# Mutating an antibody Fv against a Sphaerobacter protein

The target is a halobacterial output domain-containing protein from Sphaerobacter, possibly just one domain of it.

Target sequence: MGDRKEPIELPPAPVRHALAVAARAAGVDPEQVTLLGYEAVTWPDAALGAPEPGRLYAQVLTPGYRVHLRVDGRAMTYHTDQGQRVVPAR

Starting Fv, with heavy (H:) and light (L:) chains each numbered sequentially and target residues left unprefixed: VH: QVQLVQSGAEVKKPGASVKVSCKASGYRFDFGATHWVRQAPGQGLEWMGWISNVTGKANYTQMFQGRVTMTRDTSISTAYMEVSRLRSDDTAVYYCARFFEESWLDDIEDVWGKGTTVTVSS VL: QSALTQPPSASGSPGQSVTISCTGTSSDIGGYDYVSWYQQHPGKAPKLMIYEVSKRPSGVPDRFSGSKSGNTASLTVSGLQAEDEADYYCSSEKKGRRYVFGGGTKLTVL

Co-folded model of the target and the binder:
Amino acid sequence: MGDRKEPIELPPAPVRHALAVAARAAGVDPEQVTLLGYEAVTWPDAALGAPEPGRLYAQVLTPGYRVHLRVDGRAMTYHTDQGQRVVPAR
Amino acid sequence: QVQLVQSGAEVKKPGASVKVSCKASGYRFDFGATHWVRQAPGQGLEWMGWISNVTGKANYTQMFQGRVTMTRDTSISTAYMEVSRLRSDDTAVYYCARFFEESWLDDIEDVWGKGTTVTVSS
Amino acid sequence: QSALTQPPSASGSPGQSVTISCTGTSSDIGGYDYVSWYQQHPGKAPKLMIYEVSKRPSGVPDRFSGSKSGNTASLTVSGLQAEDEADYYCSSEKKGRRYVFGGGTKLTVL
């Protein structure tokens, strides 16, 4: 009877990038950020669901993720595209 | 418009404290960090430390550990830096800055305040 | 006192190229790809010219370029113009998410 291991499933690259960004902003090692979950989202425009007052955004459907994580004891939500953009949600 | 607005110039005596404010506008203050950099007259830039605007944790250069306190108030998008037990060699221009982070590549730009001159003299 | 080492001055004529060096150790420039270059005109705040060793922010002309080899980073300014006359500082990340600046280089355009 052989030993069987479950495959390791990595989060998508934009989600992993959000974890790294959060760790860097908090001044902690990446291992100290906990991924609580994520979901794929198509944002209505390039604001990624987190528009800033007075800024203009391309009106193009933007695939990405909503990322839930915990950093330094705080639960936080970040929004991403499919590349390297990461913005905090609120 | 994207900017950091610093409090005005200060003249202090040795032994006093100074607290410099740095108010952000035009970008997400509660994402990222605020750095503090000083420059004595005729001298180069000296990194003092940074504070996470996300968590409020600060990281100071060893030289300033114990005399410098960095705080922030996210409700008014403002960072603060306080130097205690001032000495004459603390005379400098004090800058606050948001250093570029890779996650903001579409708007690749650092943001610096105009500086706050602190003069320490008897 | 643990500043990165830059030449105190550099010069060139309009249209020429100048390279400014920034030497650190394996604990900063050699170990991290968070090397930046700042331009500072008198009385002004520093302005970012290069980040992550070789990348340019939006609005910085492509005549500014950066590189590194081992523990030494370099800023090259080609096609020198009068407005390039300024002080230039390198910076690098160090262990513990700390940062350090070089001592600065005064660039003179003849």

All structures and effects described here come from computation, not from experiment.

## H:V54→S + H:W104→M + H:L105→V

This mutant, altered once in CDR-H2 and twice in CDR-H3, is computed to be unfavorable. All three mutations reduce hydrophobic surface, but neither parent nor mutant has a reliable pose, so the loss cannot be traced to a contact. The starting design remains the parent.

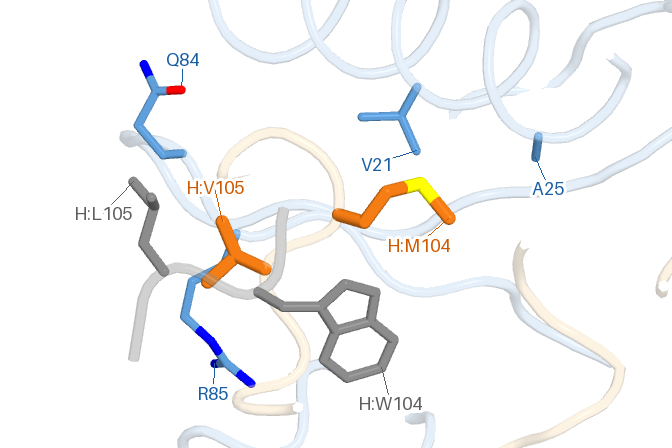
H:W104→M and H:L105→V near target V21, A25, Q84 and R85, with the parent overlaid on the mutant pose; close-ups show old side chains in gray, new ones in orange and target residues in blue. Each close-up shows one of several predicted models, with close polar atoms joined by dashes; a bond that most other predictions lack is treated as absent in the text.

## H:S52→D + H:K57→N + H:D107→Y

Computed binding goes down with these two mutations in CDR-H2 and one in CDR-H3. CDR-H2 becomes more negative, while CDR-H3 trades an acid for an aromatic ring. The pose is still uncertain, and the set is dropped without a structural explanation.

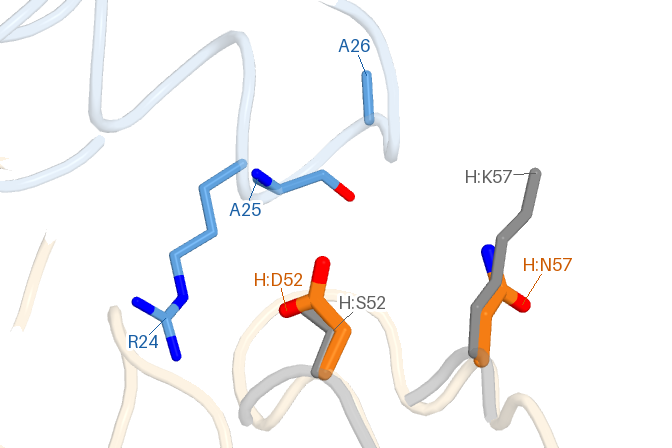
H:S52→D and H:K57→N near target R24, A25 and A26, with the parent overlaid on the mutant pose.

## H:R28→K + H:V54→P + L:E93→D

Together, these mutations in CDR-H1, CDR-H2 and CDR-L3 are expected to hurt. Two keep their charge but shorten the side chain, and proline restricts the backbone. With no dependable pose, their effects cannot be separated, and the parent stays.

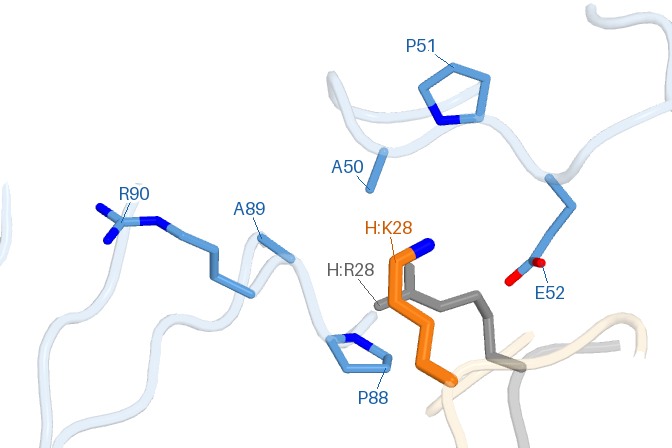
H:R28→K with target A50, P51, E52, P88, A89 and R90.

## L:R97→L

The modelled interaction gets weaker when leucine replaces this CDR-L3 arginine. Leucine has neither the charge nor the side-chain hydrogen-bond donors, although the unsettled pose cannot show whether that matters. Arginine stays.

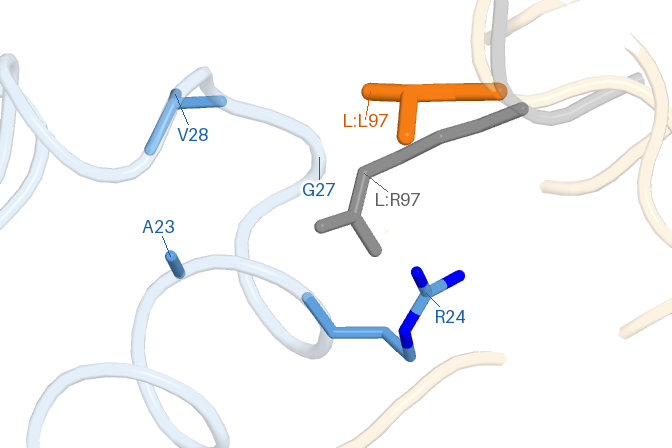
L:R97→L with target A23, R24, G27 and V28.

## H:T55→A

This CDR-H2 mutation is expected to reduce affinity. Alanine removes threonine's hydroxyl and a methyl group, but no contacts can be assigned with confidence. The parent is unchanged.

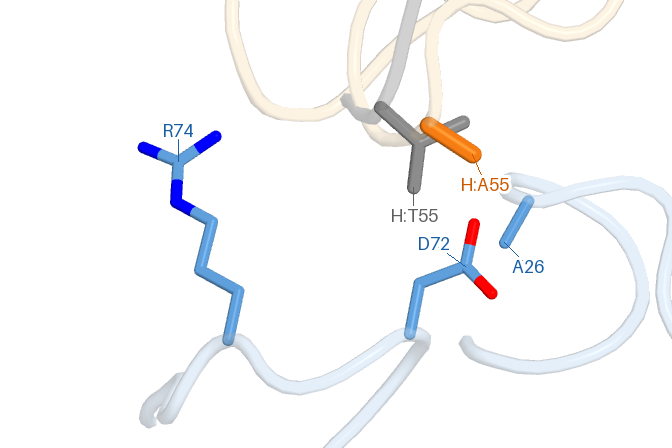
H:T55→A with target A26, D72 and R74.

## H:R28→F + H:S52→A + H:E101→F

With one mutation in each heavy-chain CDR, computed binding goes down. Two charges and a hydroxyl give way to nonpolar groups. The pose remains unresolved, so no single mutation can be blamed, and all three are discarded.

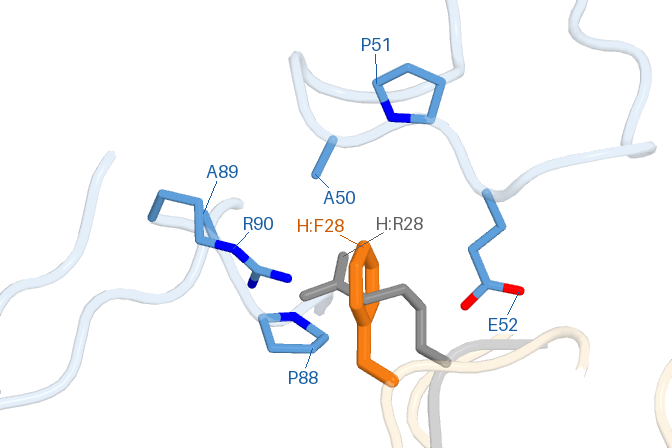
H:R28→F with target A50, P51, E52, P88, A89 and R90.

## L:R97→S

Serine at this CDR-L3 position is computed to be unfavorable. A small polar residue thus fails to replace arginine, as a hydrophobic one did. Length or charge may matter, but there is no trustworthy pose to check this against, and the parent is kept.

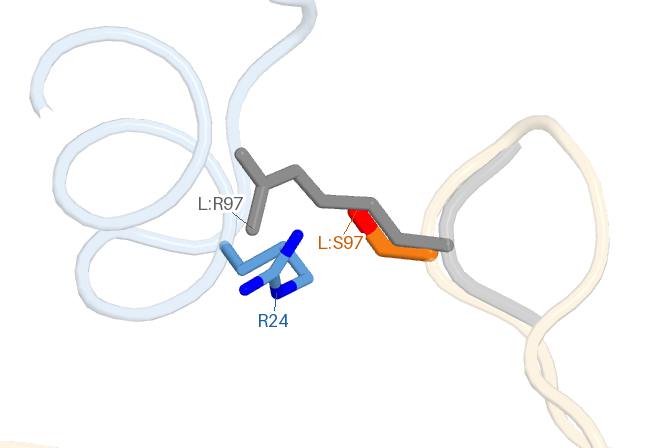
L:R97→S near target R24, with the parent overlaid on the mutant pose.

## H:K57→R

This CDR-H2 mutation is expected to enhance affinity. A credible pose now emerges, in which H:R57 lies against target V28 and forms a salt bridge with D72, both in loops. Lysine carries the same charge, so the gain plausibly comes from arginine's reach and its flat guanidinium group, which pairs well with a carboxylate. The mutant becomes the parent.

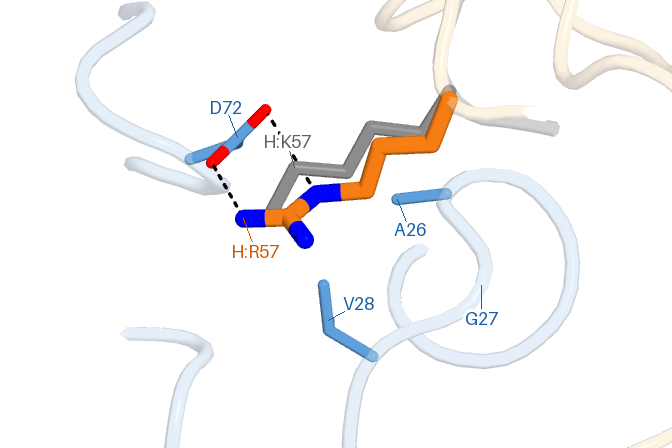
H:K57→R with target A26, G27, V28 and D72.

## H:D107→G + L:Y34→H + L:K95→S

The modelled interaction gets stronger with these mutations in CDR-H3, CDR-L1 and CDR-L3. L:Y34 rested against R24 on the target helix, whereas histidine forms a hydrogen bond with it. H:D107 had a salt bridge with target R55, which glycine only grazes. Light-chain position 95 makes no lasting contact with either side chain.

Nearby in CDR-H3, H:W104 gains packing against the target strand residues Y78 and V86. Glycine may let the loop settle differently, but no mutation is tested alone. All three are carried forward, despite the lost salt bridge.

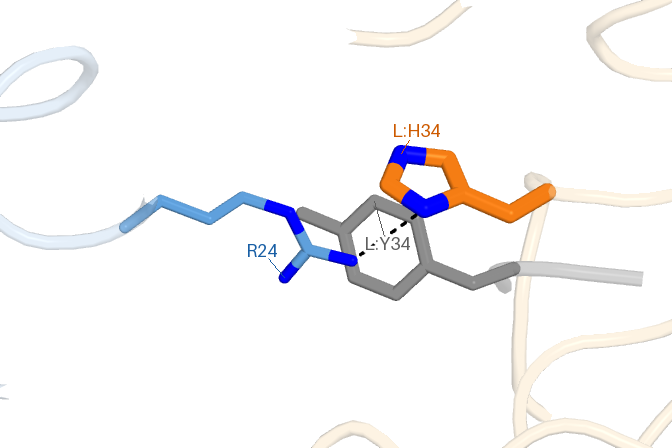
L:Y34→H with target R24.

## L:K94→A + L:R97→N

This CDR-L3 pair is expected to hurt. Position 94 has no persistent target contact before or after. L:R97, however, packed against R24 despite their like charges and hydrogen-bonded to the backbone of A23 and R24. Asparagine merely brushes G27, V28 and D29, and H:W104 loses its packing on Y78 and V86.

Arginine's long reach to the backbone may outweigh the repulsion. That would fit the leucine and serine results, although L:K94→A could also contribute here. Neither mutation is kept.

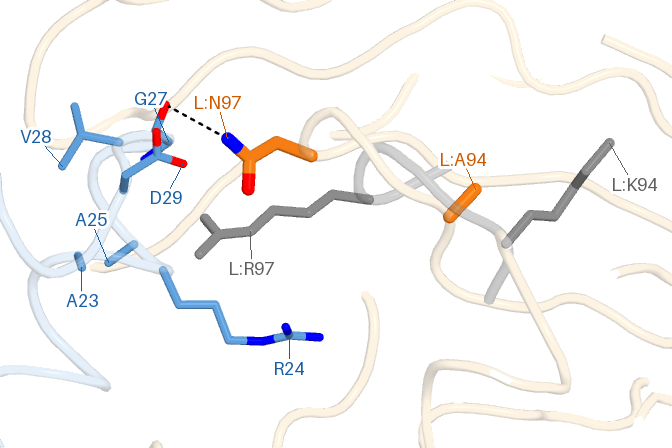
L:R97→N and L:K94→A with target A23, R24, A25, G27, V28 and D29.

## H:F100→D

Computed binding goes down with aspartate at this CDR-H3 position. Neither residue touches the target consistently, yet H:W104 loses contact with Y78. The effect is probably indirect: the phenyl ring may support the loop in a way that a small, charged side chain cannot. Phenylalanine stays.

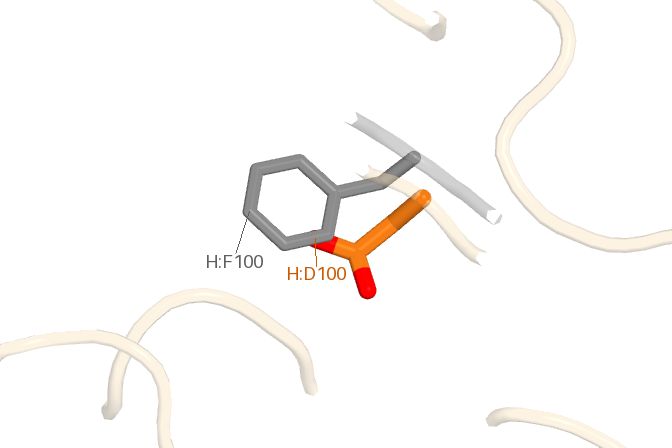
H:F100→D, with no target residue close enough to be drawn.

## H:T55→I

Isoleucine in this CDR-H2 position is computed to be unfavorable. It keeps threonine's packing against A26 and D72 but loses the hydrogen bond to the A26 backbone. H:F31 picks up contact with V21, while H:R57 loses V28 and H:W104 loses Y78.

Both the smaller alanine and the larger isoleucine fare worse than threonine, which suggests that the hydroxyl matters more than size. The parent is retained.

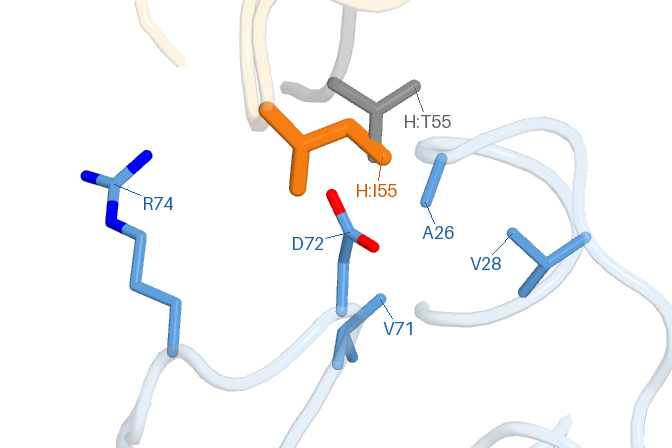
H:T55→I with target A26, V28, V71, D72 and R74.

## H:F31→Y + H:I108→G

These mutations in CDR-H1 and CDR-H3 are expected to help. Tyrosine preserves phenylalanine's packing on the target strand residues M76, Y78 and P88 and adds a hydrogen bond to the T77 backbone. H:I108 only skimmed R55, and glycine makes no stable contact.

A hydroxyl that reaches a strand backbone without disturbing ring packing is an appealing explanation, but the glycine's share is unknown. This mutant is the new parent.

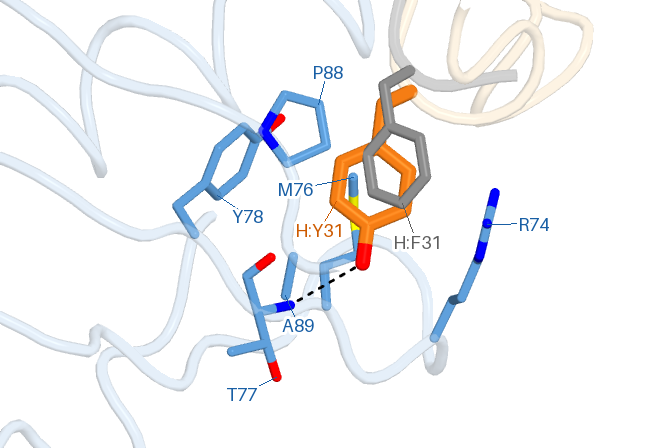
H:F31→Y with target R74, M76, T77, Y78, P88 and A89.

## H:R28→V

Computed binding is essentially unchanged by this CDR-H1 mutation. Valine keeps arginine's packing on P88, gives up its hydrogen bond to the A89 backbone and removes a positive charge near target R74. Elsewhere, H:Y31 gains contact with R90, and H:D106 forms a salt bridge with R55. Gains and losses may simply cancel, and the parent keeps its arginine.

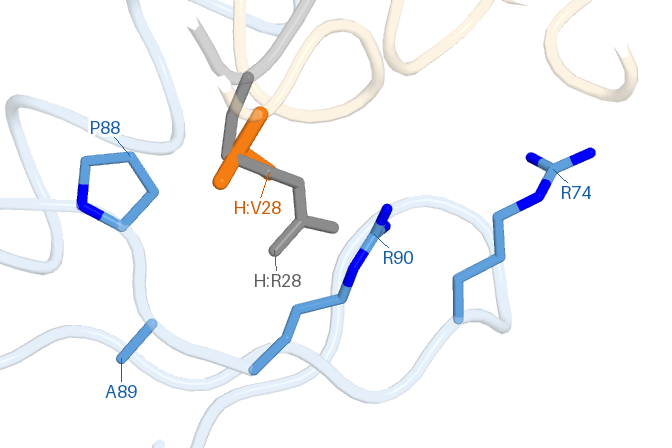
H:R28→V with target R74, P88, A89 and R90.

## L:E93→Y

The modelled interaction gets much weaker with this CDR-L3 mutation. Glutamate formed a salt bridge with R24, whereas tyrosine finds no steady partner. The pose shifts, H:W104 loses its packing on V21 and P88, and L:R97 no longer sits near R24.

The salt bridge seems to anchor the Fv, perhaps also offsetting the repulsion between those two arginines. The earlier aspartate mutant carried other changes, so it cannot settle whether length matters as well as charge. Glutamate stays.

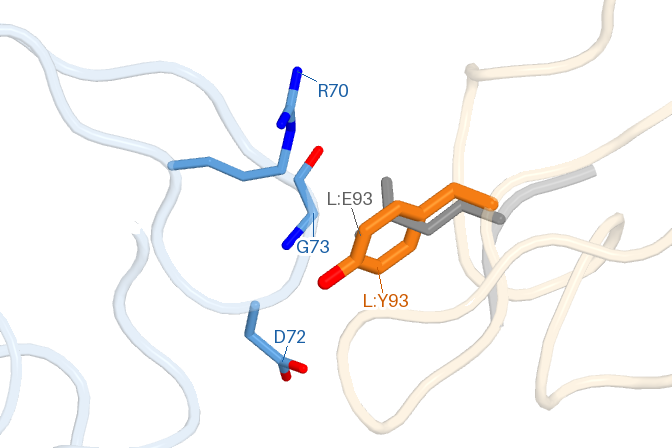
L:E93→Y near target R70, D72 and G73, with the parent overlaid on the mutant pose.

## The resulting design

The best design overall carries H:F31→Y + H:K57→R + H:D107→G + H:I108→G + L:Y34→H + L:K95→S. Its computed binding is far stronger than that of the starting Fv, and its interface is predicted with moderate confidence.

Final sequence: VH: QVQLVQSGAEVKKPGASVKVSCKASGYRFDYGATHWVRQAPGQGLEWMGWISNVTGRANYTQMFQGRVTMTRDTSISTAYMEVSRLRSDDTAVYYCARFFEESWLDGGEDVWGKGTTVTVSS VL: QSALTQPPSASGSPGQSVTISCTGTSSDIGGYDHVSWYQQHPGKAPKLMIYEVSKRPSGVPDRFSGSKSGNTASLTVSGLQAEDEADYYCSSEKSGRRYVFGGGTKLTVL

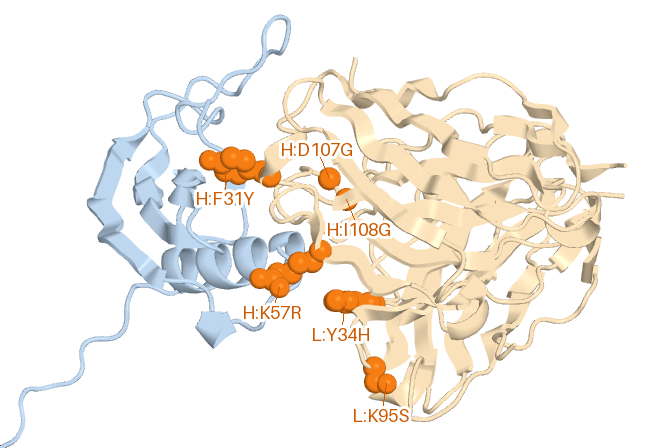
The whole final complex, with the target in pale blue, the binder in pale orange and side chains that differ from the start as orange spheres.

## What the predictions favor for this target

The predictions favor acidic and polar partners around target R24: salt bridges from L:E93 and H:E101, and a hydrogen bond from L:Y99. They also favor arginine at L:97, despite its like charge. Elsewhere, H:R57 pairs with D72 and H:D30 with R74, although H:D30 is never varied.

At the end of the target helix, small hydroxyl-bearing residues appear to fit, with H:S52 and H:T55 bonding to the backbones of A25 and A26. H:V54 and H:W50 pack alongside. The hydrophobic surface suits aromatic rings: H:Y31 covers M76, Y78 and P88 while bonding to the T77 backbone, and H:W104 covers V21 and V86 through P88.

H:28 tolerates valine, and the salt bridge to R55 appears dispensable. The predictions argue against removing the hydroxyl at H:55, shortening and neutralizing L:R97, or placing an acid at H:100, even though that position lies off the interface. The largest predicted penalty comes from trading the glutamate at L:93 for tyrosine.